Engineer: The target is phosphoribosylanthranilate isomerase from Acinetobacter baumannii, possibly just one domain: VAAGADAIGFVFFPPSPRHVTVEQAQELAQVIPPYVQMVGLFVNASATEIQDVLDCVPLDVLQLHGDETPEQCQEIARHCKRRWYK

The starting binder is a 125-residue nanobody: QVQLVESGGGSVQAGGSLRLSCAASGSLSDFQVLGWFRQAPGKEREGVAALITASGSTYYANSVKGRFTVSLDNAKNTVYLQMNSLKPEDTALYYCAAFAGGDPSSSRPSNFIYWGQGTQVTVSA

The two are predicted to dock like this:
């Protein structure tokens, strides 16, 4: 049922005083089942940087909240094999 | 700043029950996720149970599913972990955690986890 889906947001933007480390996100993800949507917010991160996070944290969707062009976002999505939004 | 204080730990024989409490200095309903973690000697900390405050949904590690229940009492600003049918393998230092992670719909996303100091649970054979 789509109406009951839960979502959890993580911010991976170090200049934010409230960013989460990968280790903190991994700990929380241990108890949250895969059907809860996990969204990762990134700002101007490269596809490689995002993939490094994905290797450790099971994010389902990327929020690309920086100055990324649509072409850059599409490249990131193709490389990381994830849906994205701004 | 938010501080979390766990209580209710102790020693119990296998098959027994304990209820852990986690009291907070700030409103627990303001957090995205409330959770319980544990760390046994020589092992890494592991997730035990979580409660998503917006929906009230609860999730459990497979090793405790059916035996442990997490709940939130808004009137007492306290999250609980009811632990039934305890096993020696449940022996650990138990931590309360509150996650105020980013709201994807918010214009000011923020992420941080608050941890308690832990309360010891010991289950003897």
């Amino acid at each position: 049922v789509a109406a009951g889906a839960d979502a959890i947001g993580f911010v991976f933007f170090p200049p934010s005083p409230r960013h989460v480390t990968v280790e903190q996100a991994q700990e929380l993800a241990q108890v949250i089942p895969p059907y809860v949507q996990m969204v990762g917010l990134f700002v101007n991160a490269s596809a490689t940087e995002i993939q490094d996070v994905l290797d450790c944290v099971p994010l389902d969707v990327l929020q690309l909240h920086g100055d990324e062009t649509p072409e850059q976002c599409q490249e990131i999505a193709r490389h990381c094999k994830r849906r994205w939004y701004k | 700043q938010v501080q979390l204080v766990e209580s209710g730990g102790g020693s119990v024989q296998a098959g027994g029950s304990l209820r852990l409490s986690c009291a907070a200095s700030g409103s627990l309903s303001d957090f995205q996720v409330l959770g319980w973690f544990r760390q046994a000697p020589g092992k890494e900390r592991e997730g035990v149970a979580a409660l998503i405050t917006a929906s009230g949904s609860t999730y459990y590690a497979n090793s405790v599913k059916g035996r442990f229940t997490v709940s939130l009492d808004n009137a007492k600003n306290t999250v609980y972990l009811q632990m039934n049918s305890l096993k020696p393998e449940d022996t650990a230092l138990y931590y309360c955690a509150a996650f105020a992670g980013g709201d994807p719909s918010s214009s000011r996303p923020s992420n941080f986890i608050y941890w308690g100091q832990g309360t010891q649970v010991t289950v003897s054979a």

What is the site like?

Analyst: It spans target strand residues Ala7 to Val11 and Leu41, a helical face from Gln24 to Val31, and loops carrying Asp6, Pro17 to Val20, and Ile32 to Val36. Numbering is sequential along each chain, with no antibody scheme. All structures and binding outcomes here are predictions, with no measurements behind them. Each mutant is compared with the parent, the best design so far.

Engineer: What does Gln32→Leu do in the binder's CDR1?

Analyst: The starting design has no reliable placement on the target, so Gln32 has no assignable contacts. Predicted affinity falls. The mutant is also unplaced, leaving the loss unexplained.

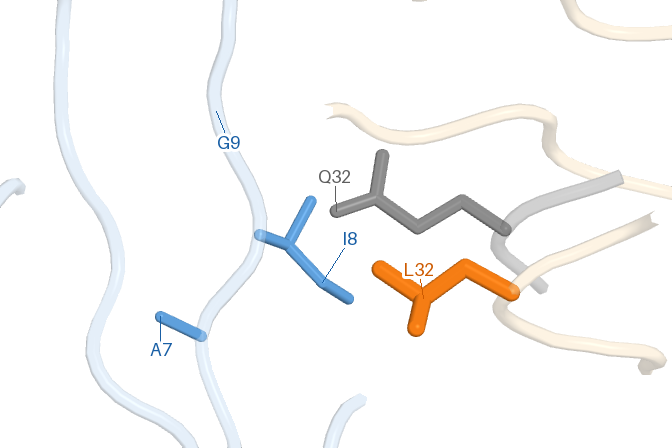
Gln32→Leu near target Ala7, Ile8 and Gly9, with the old side chain gray, the new one orange and target residues blue. Only one of the repeated predictions is pictured each time, with dashes for its possible hydrogen bonds; the text follows the consensus of the predictions, so the two can differ.

Engineer: And Phe99→Tyr in CDR3?

Analyst: Phe99 likewise has no known partners. The mutation is predicted to be neutral. Docking remains uncertain with the added hydroxyl, and the parent stays.

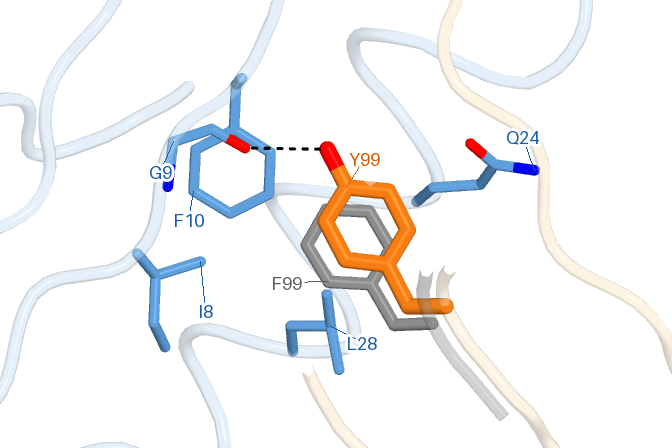
Phe99→Tyr near target Ile8, Phe10 and Leu28.

Engineer: What about Gln32→Val?

Analyst: The glutamine's contacts are still undefined, and valine is predicted to be deleterious. No trustworthy pose emerges. Both aliphatic replacements fare poorly, so the polar amide may matter.

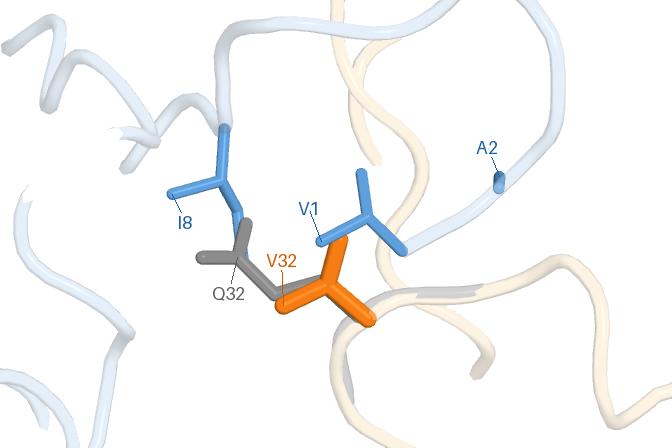
Gln32→Val near target Val1, Ala2 and Ile8, with the old binder laid onto the new pose.

Engineer: Phe112→Leu, in CDR3?

Analyst: Phe112 has no contacts to go on. Predicted affinity drops, and without a settled complex no structural reason is evident.

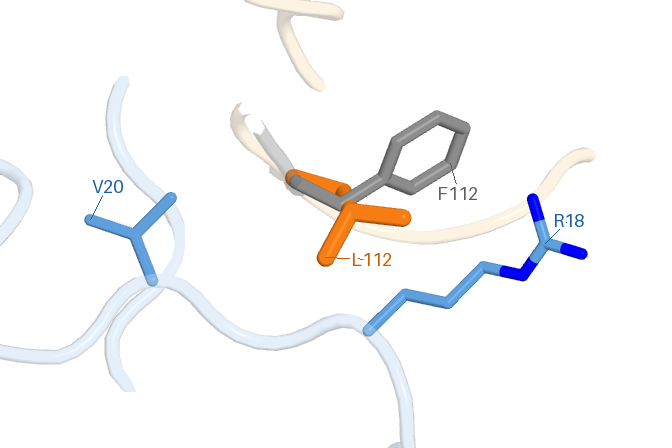
Phe112→Leu near target Arg18 and Val20.

Engineer: Val33→Leu, in CDR1?

Analyst: Val33's partners are unknown too. Predicted affinity rises sharply, and this mutant becomes the parent. The nanobody now has a credible pose, with Leu33 against target Val31 and Ile32. The longer side chain probably reaches a hydrophobic patch that valine cannot.

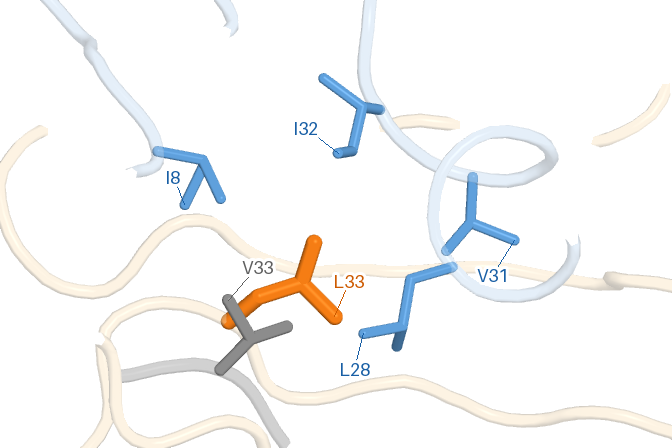
Val33→Leu among target Ile8, Leu28, Val31 and Ile32.

Engineer: How does Ala100→Pro fare?

Analyst: Ala100, in CDR3, makes no lasting target contact. The mutation is predicted to be deleterious. Proline makes none either, although binder Gln32 gains contact with target Ile8. The ring may constrain the loop unfavorably.

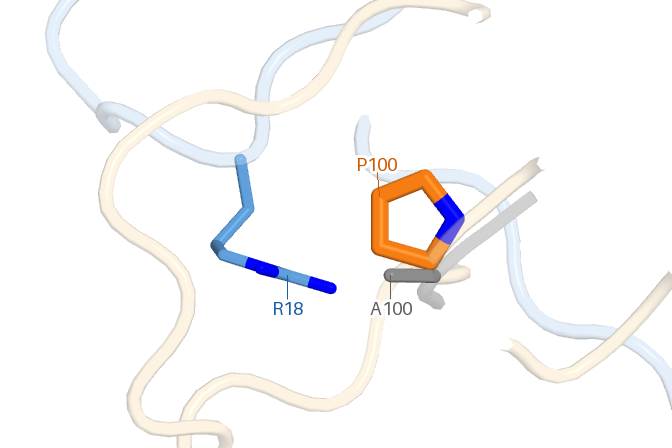
Ala100→Pro near target Arg18.

Engineer: What about Ser57→Trp in CDR2?

Analyst: Ser57 hydrogen-bonds to target Asp6. With tryptophan, predicted affinity falls. It lies against target Pro33 and Tyr35 and hydrogen-bonds to the latter, but binder positions 55 and 57 both lose Asp6, and Tyr59 leaves Pro33. The new packing apparently fails to repay those losses.

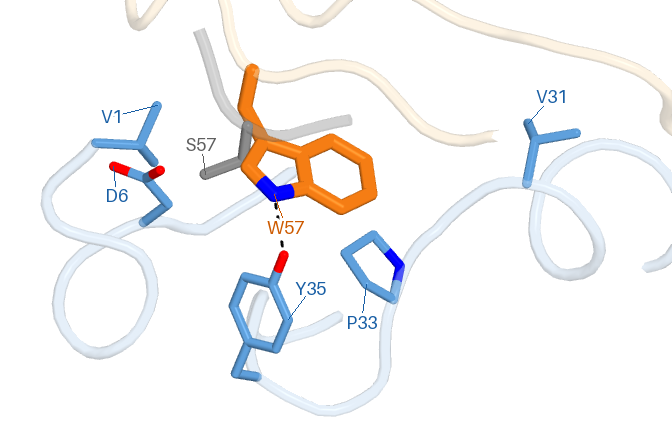
Ser57→Trp near target Asp6, Pro33 and Tyr35.

Engineer: And Asn111→Asp in CDR3?

Analyst: Asn111 rests against target Val11 and Val20. Predicted affinity is essentially unchanged, so the parent stays. Aspartate has no persistent partner, while binder Gln32 picks up target Ile8. The asparagine's contacts may be dispensable.

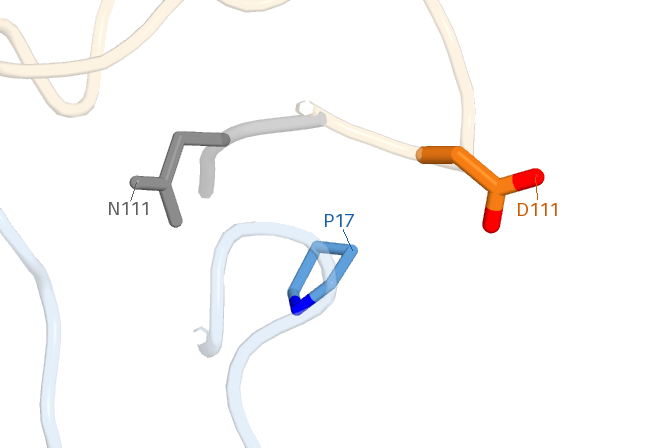
Asn111→Asp near target Pro17, with the old binder laid onto the new pose.

Engineer: What happens with Leu33→Phe/Pro104→Thr/Ser110→Val?

Analyst: Leu33 contacts target Val31 and Ile32; in CDR3, Pro104 grazes target Gln63 and Ser110 brushes Val11. Predicted affinity falls steeply, and the pose becomes unreliable. Phenylalanine may crowd the patch that suits leucine, but no mutation is isolated.

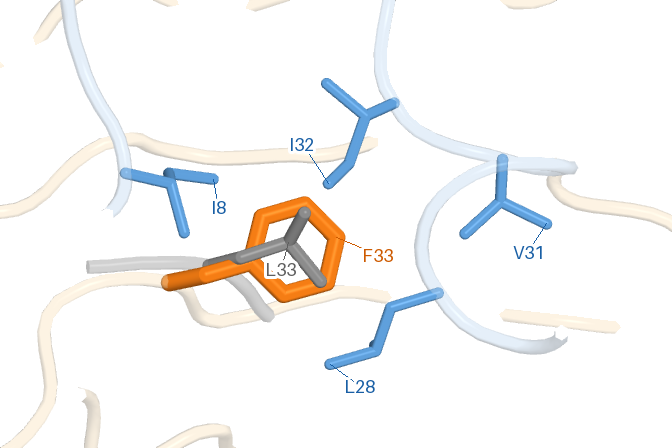
Leu33→Phe among target Ile8, Leu28, Val31 and Ile32.

Engineer: And Ala50→Leu/Ser110→Thr/Phe112→Gly?

Analyst: Ala50 in CDR2 sits against target Val31, Ser110 skims Val11, and Phe112 leans on Arg18. The combination is predicted to be strongly deleterious, with no dependable placement left. Crowding at position 50 or a loosened CDR3 could contribute.

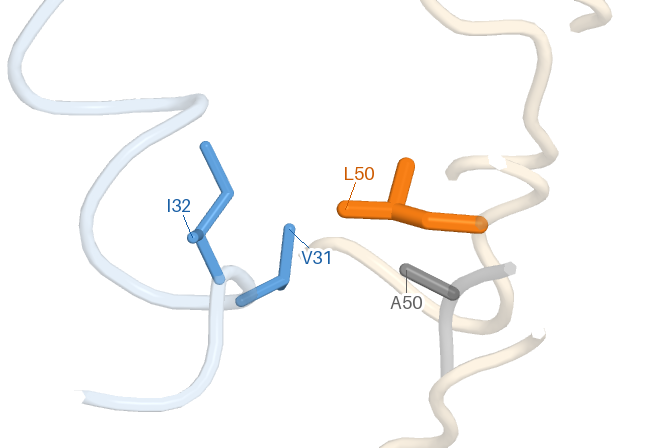
Ala50→Leu near target Val31 and Ile32.

Engineer: Ile52→Tyr/Ser57→Tyr/Ile113→Lys?

Analyst: Ile52 in CDR2 touches target Ile8 and Pro33, Ser57 bonds to Asp6, and Ile113 in CDR3 meets Gln24 and Leu28. Predicted affinity drops greatly. In a shifted pose, Tyr52 adds target Val36, Tyr57 covers Pro33 to Tyr35, and Lys113 trades Leu28 for Val20. Binder Ser55 switches from target Asp6 to Tyr35, and binder Tyr59 loses Pro33 and its bond to Gln30's backbone. The rings may displace CDR2, though the lysine could also cost.

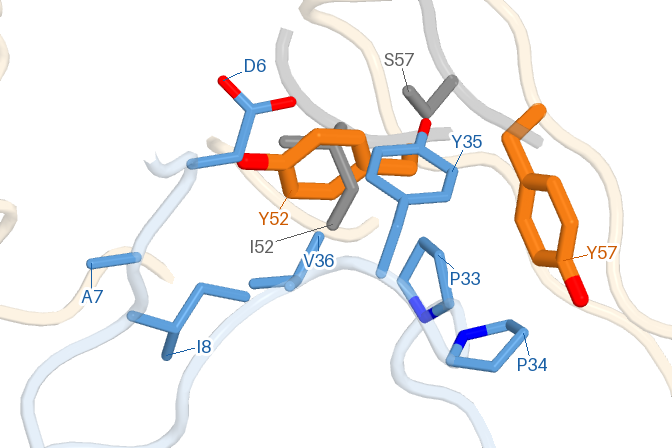
Ile52→Tyr/Ser57→Tyr near target Asp6, Ile8 and Pro33 to Val36.

Engineer: What does Phe99→Ser do?

Analyst: In this parent, Phe99 nestles among target Ile8, Phe10 and Leu28. Serine is predicted to be highly deleterious, and no convincing pose survives. A small polar residue probably leaves this hydrophobic surface between strand and helix uncovered.

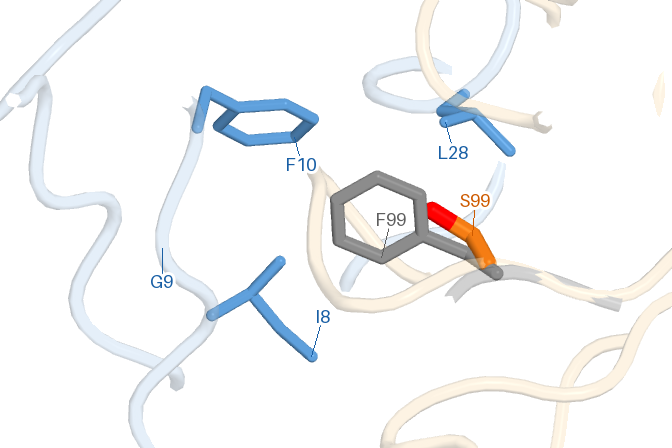
Phe99→Ser near target Ile8, Phe10 and Leu28, with the mutant laid onto the earlier design's pose.

Engineer: And Phe99→Leu/Gly101→Arg/Gly102→Ile?

Analyst: Phe99 has those same partners; both glycines lightly touch target Gly9, and Gly102 also Val11. Predicted affinity rises, and all three mutations enter the parent. Leu99 retains target Phe10 and Leu28, Ile102 covers Gly9, Val11 and Leu41, and Arg101 has no stable contact. Binder Gln32 now hydrogen-bonds to target Gly9's backbone, Leu33 reaches Leu28 and Pro109 reaches Val43, while Asn111 leaves Val20. Added packing on the strands plausibly helps, but the credit cannot be divided.

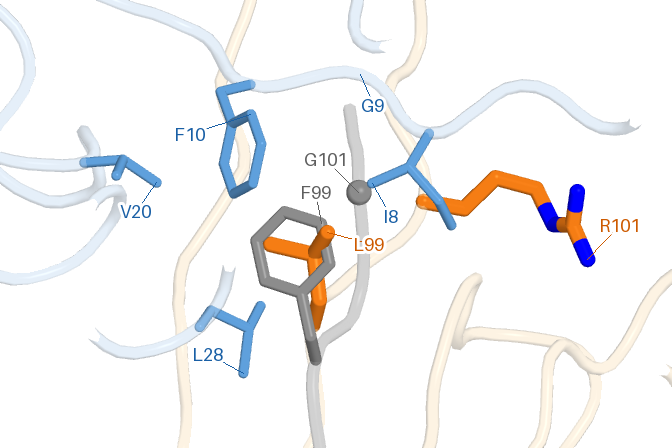
Phe99→Leu/Gly101→Arg near target Gly9, Phe10 and Leu28.

Engineer: How about Ser57→Arg?

Analyst: Ser57 now bonds to target Asp6 and touches Tyr35. Arginine is predicted to be neutral and is not kept. It forms a salt bridge with Asp6 but leaves Tyr35, seemingly an even exchange.

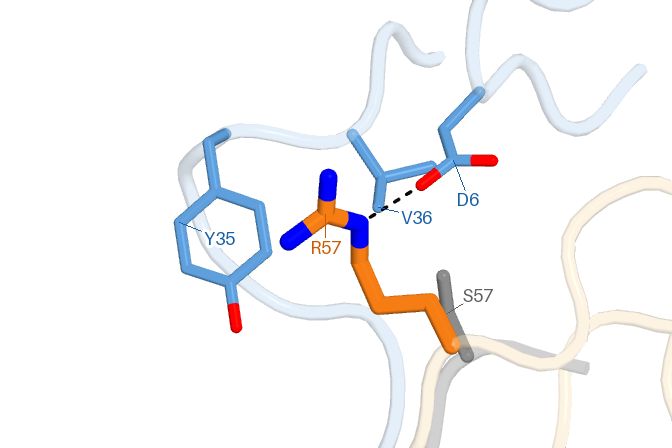
Ser57→Arg near target Asp6, Tyr35 and Val36.

Engineer: Gln32→His/Ile102→Ser/Pro104→Thr?

Analyst: Gln32 bonds to target Gly9's backbone, Ile102 covers Gly9, Val11 and Leu41, and Pro104 has no regular partner. Predicted affinity plunges, and the placement becomes uncertain. Disturbing both strand interactions is a plausible cause, although the threonine may contribute.

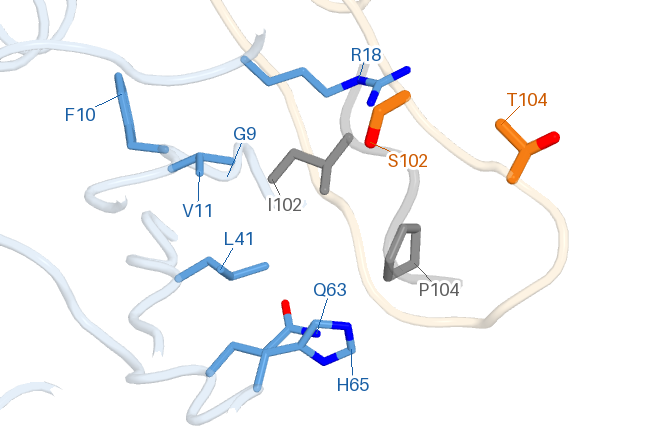
Ile102→Ser/Pro104→Thr near target Gly9, Val11, Leu41 and Gln63.

Engineer: What about Ser55→Trp in CDR2?

Analyst: Ser55 hydrogen-bonds to target Asp6. The mutation is predicted to be deleterious. Tryptophan lies over target Gly4, Ala5 and Asp6 without that bond. Binder Gln32 gains Ile8, but Leu33, Pro109 and Ser110 lose target Leu28, Val43 and Arg18, respectively. A small hydrogen-bond donor seems better suited beside this carboxylate.

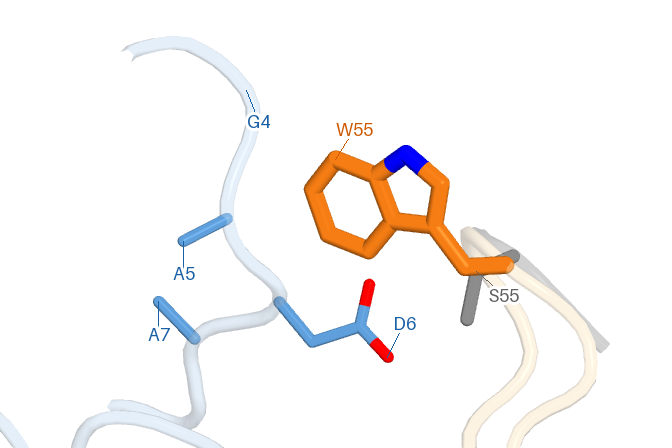
Ser55→Trp near target Gly4, Ala5 and Asp6.

Engineer: And Ser55→Thr/Ser57→Asn/Ser106→Lys?

Analyst: Ser55 and Ser57 bond to target Asp6, Ser57 also touches Tyr35, and the backbone of Ser106 in CDR3 bonds to His65. Predicted affinity falls heavily. Thr55 and Asn57 still bond to Asp6, while Lys106 loses His65 and only grazes target Pro17 and Arg18. Binder Tyr59 switches from target Gln30 to Asp6, Leu33 loses Leu28, and Ile52 loses Ile8 as Gln32 gains it. Holding Asp6 is apparently insufficient when other contacts rearrange.

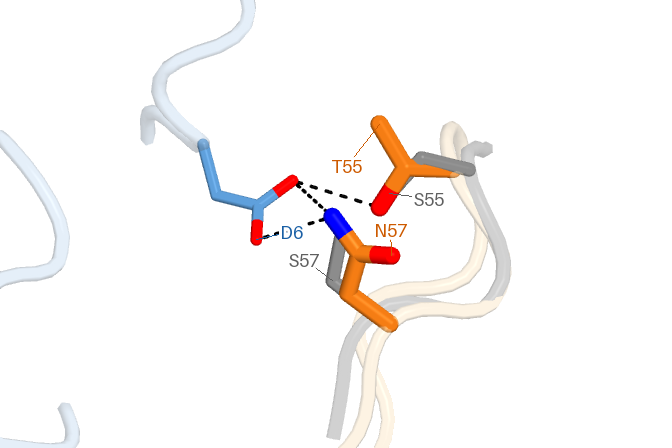
Ser55→Thr/Ser57→Asn near target Asp6, with the old binder laid onto the new pose.

Engineer: What does Phe112→Ser do?

Analyst: Phe112 leans on target Arg18. Serine is predicted to be beneficial and is kept. It still touches Arg18, forms a backbone-to-backbone hydrogen bond with target Pro17, and bonds to His19's backbone. Binder Ala100 and Arg101's backbone also engage Arg18, and Gln32 gains Ile8, though Leu33 loses target Leu28 and Pro109 loses Leu41 and Val43. A small polar residue may let the loops meet more closely. Small size alone may not suffice, although the glycine mutant carries other mutations.

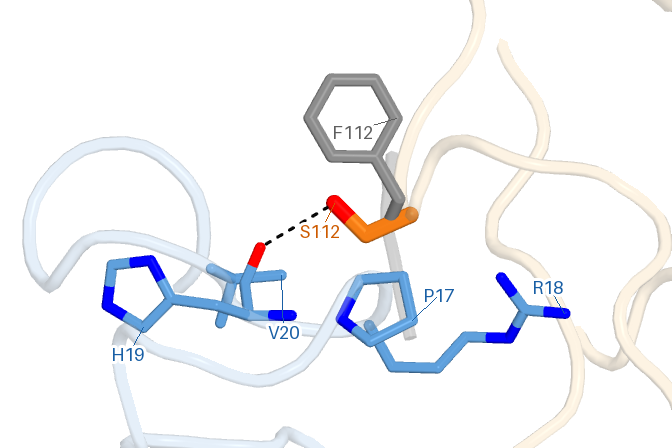
Phe112→Ser beside target Pro17, Arg18, His19 and Val20.

Engineer: Which design is best overall?

Analyst: Val33→Leu/Phe99→Leu/Gly101→Arg/Gly102→Ile/Phe112→Ser has a confidently modelled interface and predicted affinity far above the start: QVQLVESGGGSVQAGGSLRLSCAASGSLSDFQLLGWFRQAPGKEREGVAALITASGSTYYANSVKGRFTVSLDNAKNTVYLQMNSLKPEDTALYYCAALARIDPSSSRPSNSIYWGQGTQVTVSA

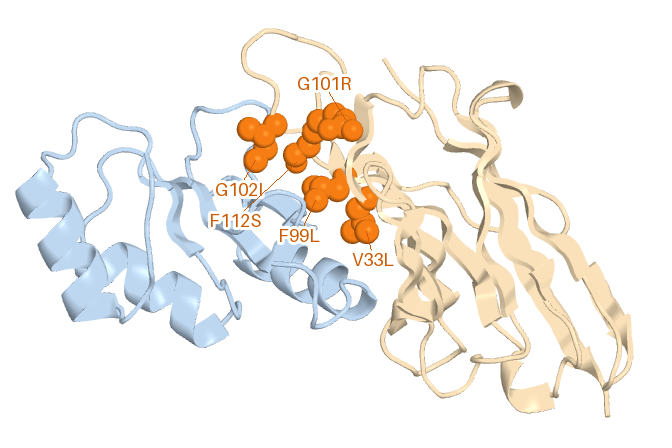
The final complex, with the target pale blue, the binder pale orange and side chains that differ from the start as orange spheres.

Engineer: What does this target want from a binder?

Analyst: The predictions favor aliphatic side chains on its hydrophobic strand and helix. Binder Leu33, the largest isolated gain, ends up on target Ile8, Leu99 on Phe10 and Leu28, and Ile102 on Gly9 and Val11. Binder Phe37, Ala50, Ile52 and Ile113 extend that packing.

Around it, they favor polar partners: binder Gln32 for target Gly9's backbone, serines 55 and 57 for Asp6, with arginine tolerated at 57, and Ser112 for the Pro17 to His19 loop. CDR3 backbone groups hold target Arg18, binder Tyr59 bonds to Gln30's backbone, and framework Arg45 pairs with target Glu27.

They disfavor tryptophan at 55 or 57, serine at 99 and proline at 100, and, in the starting design, aliphatic residues at 32 or leucine at 112. Extra bulk beyond Leu33, Ala50 or Ile52 is also suspect, though that evidence comes only from combined mutations.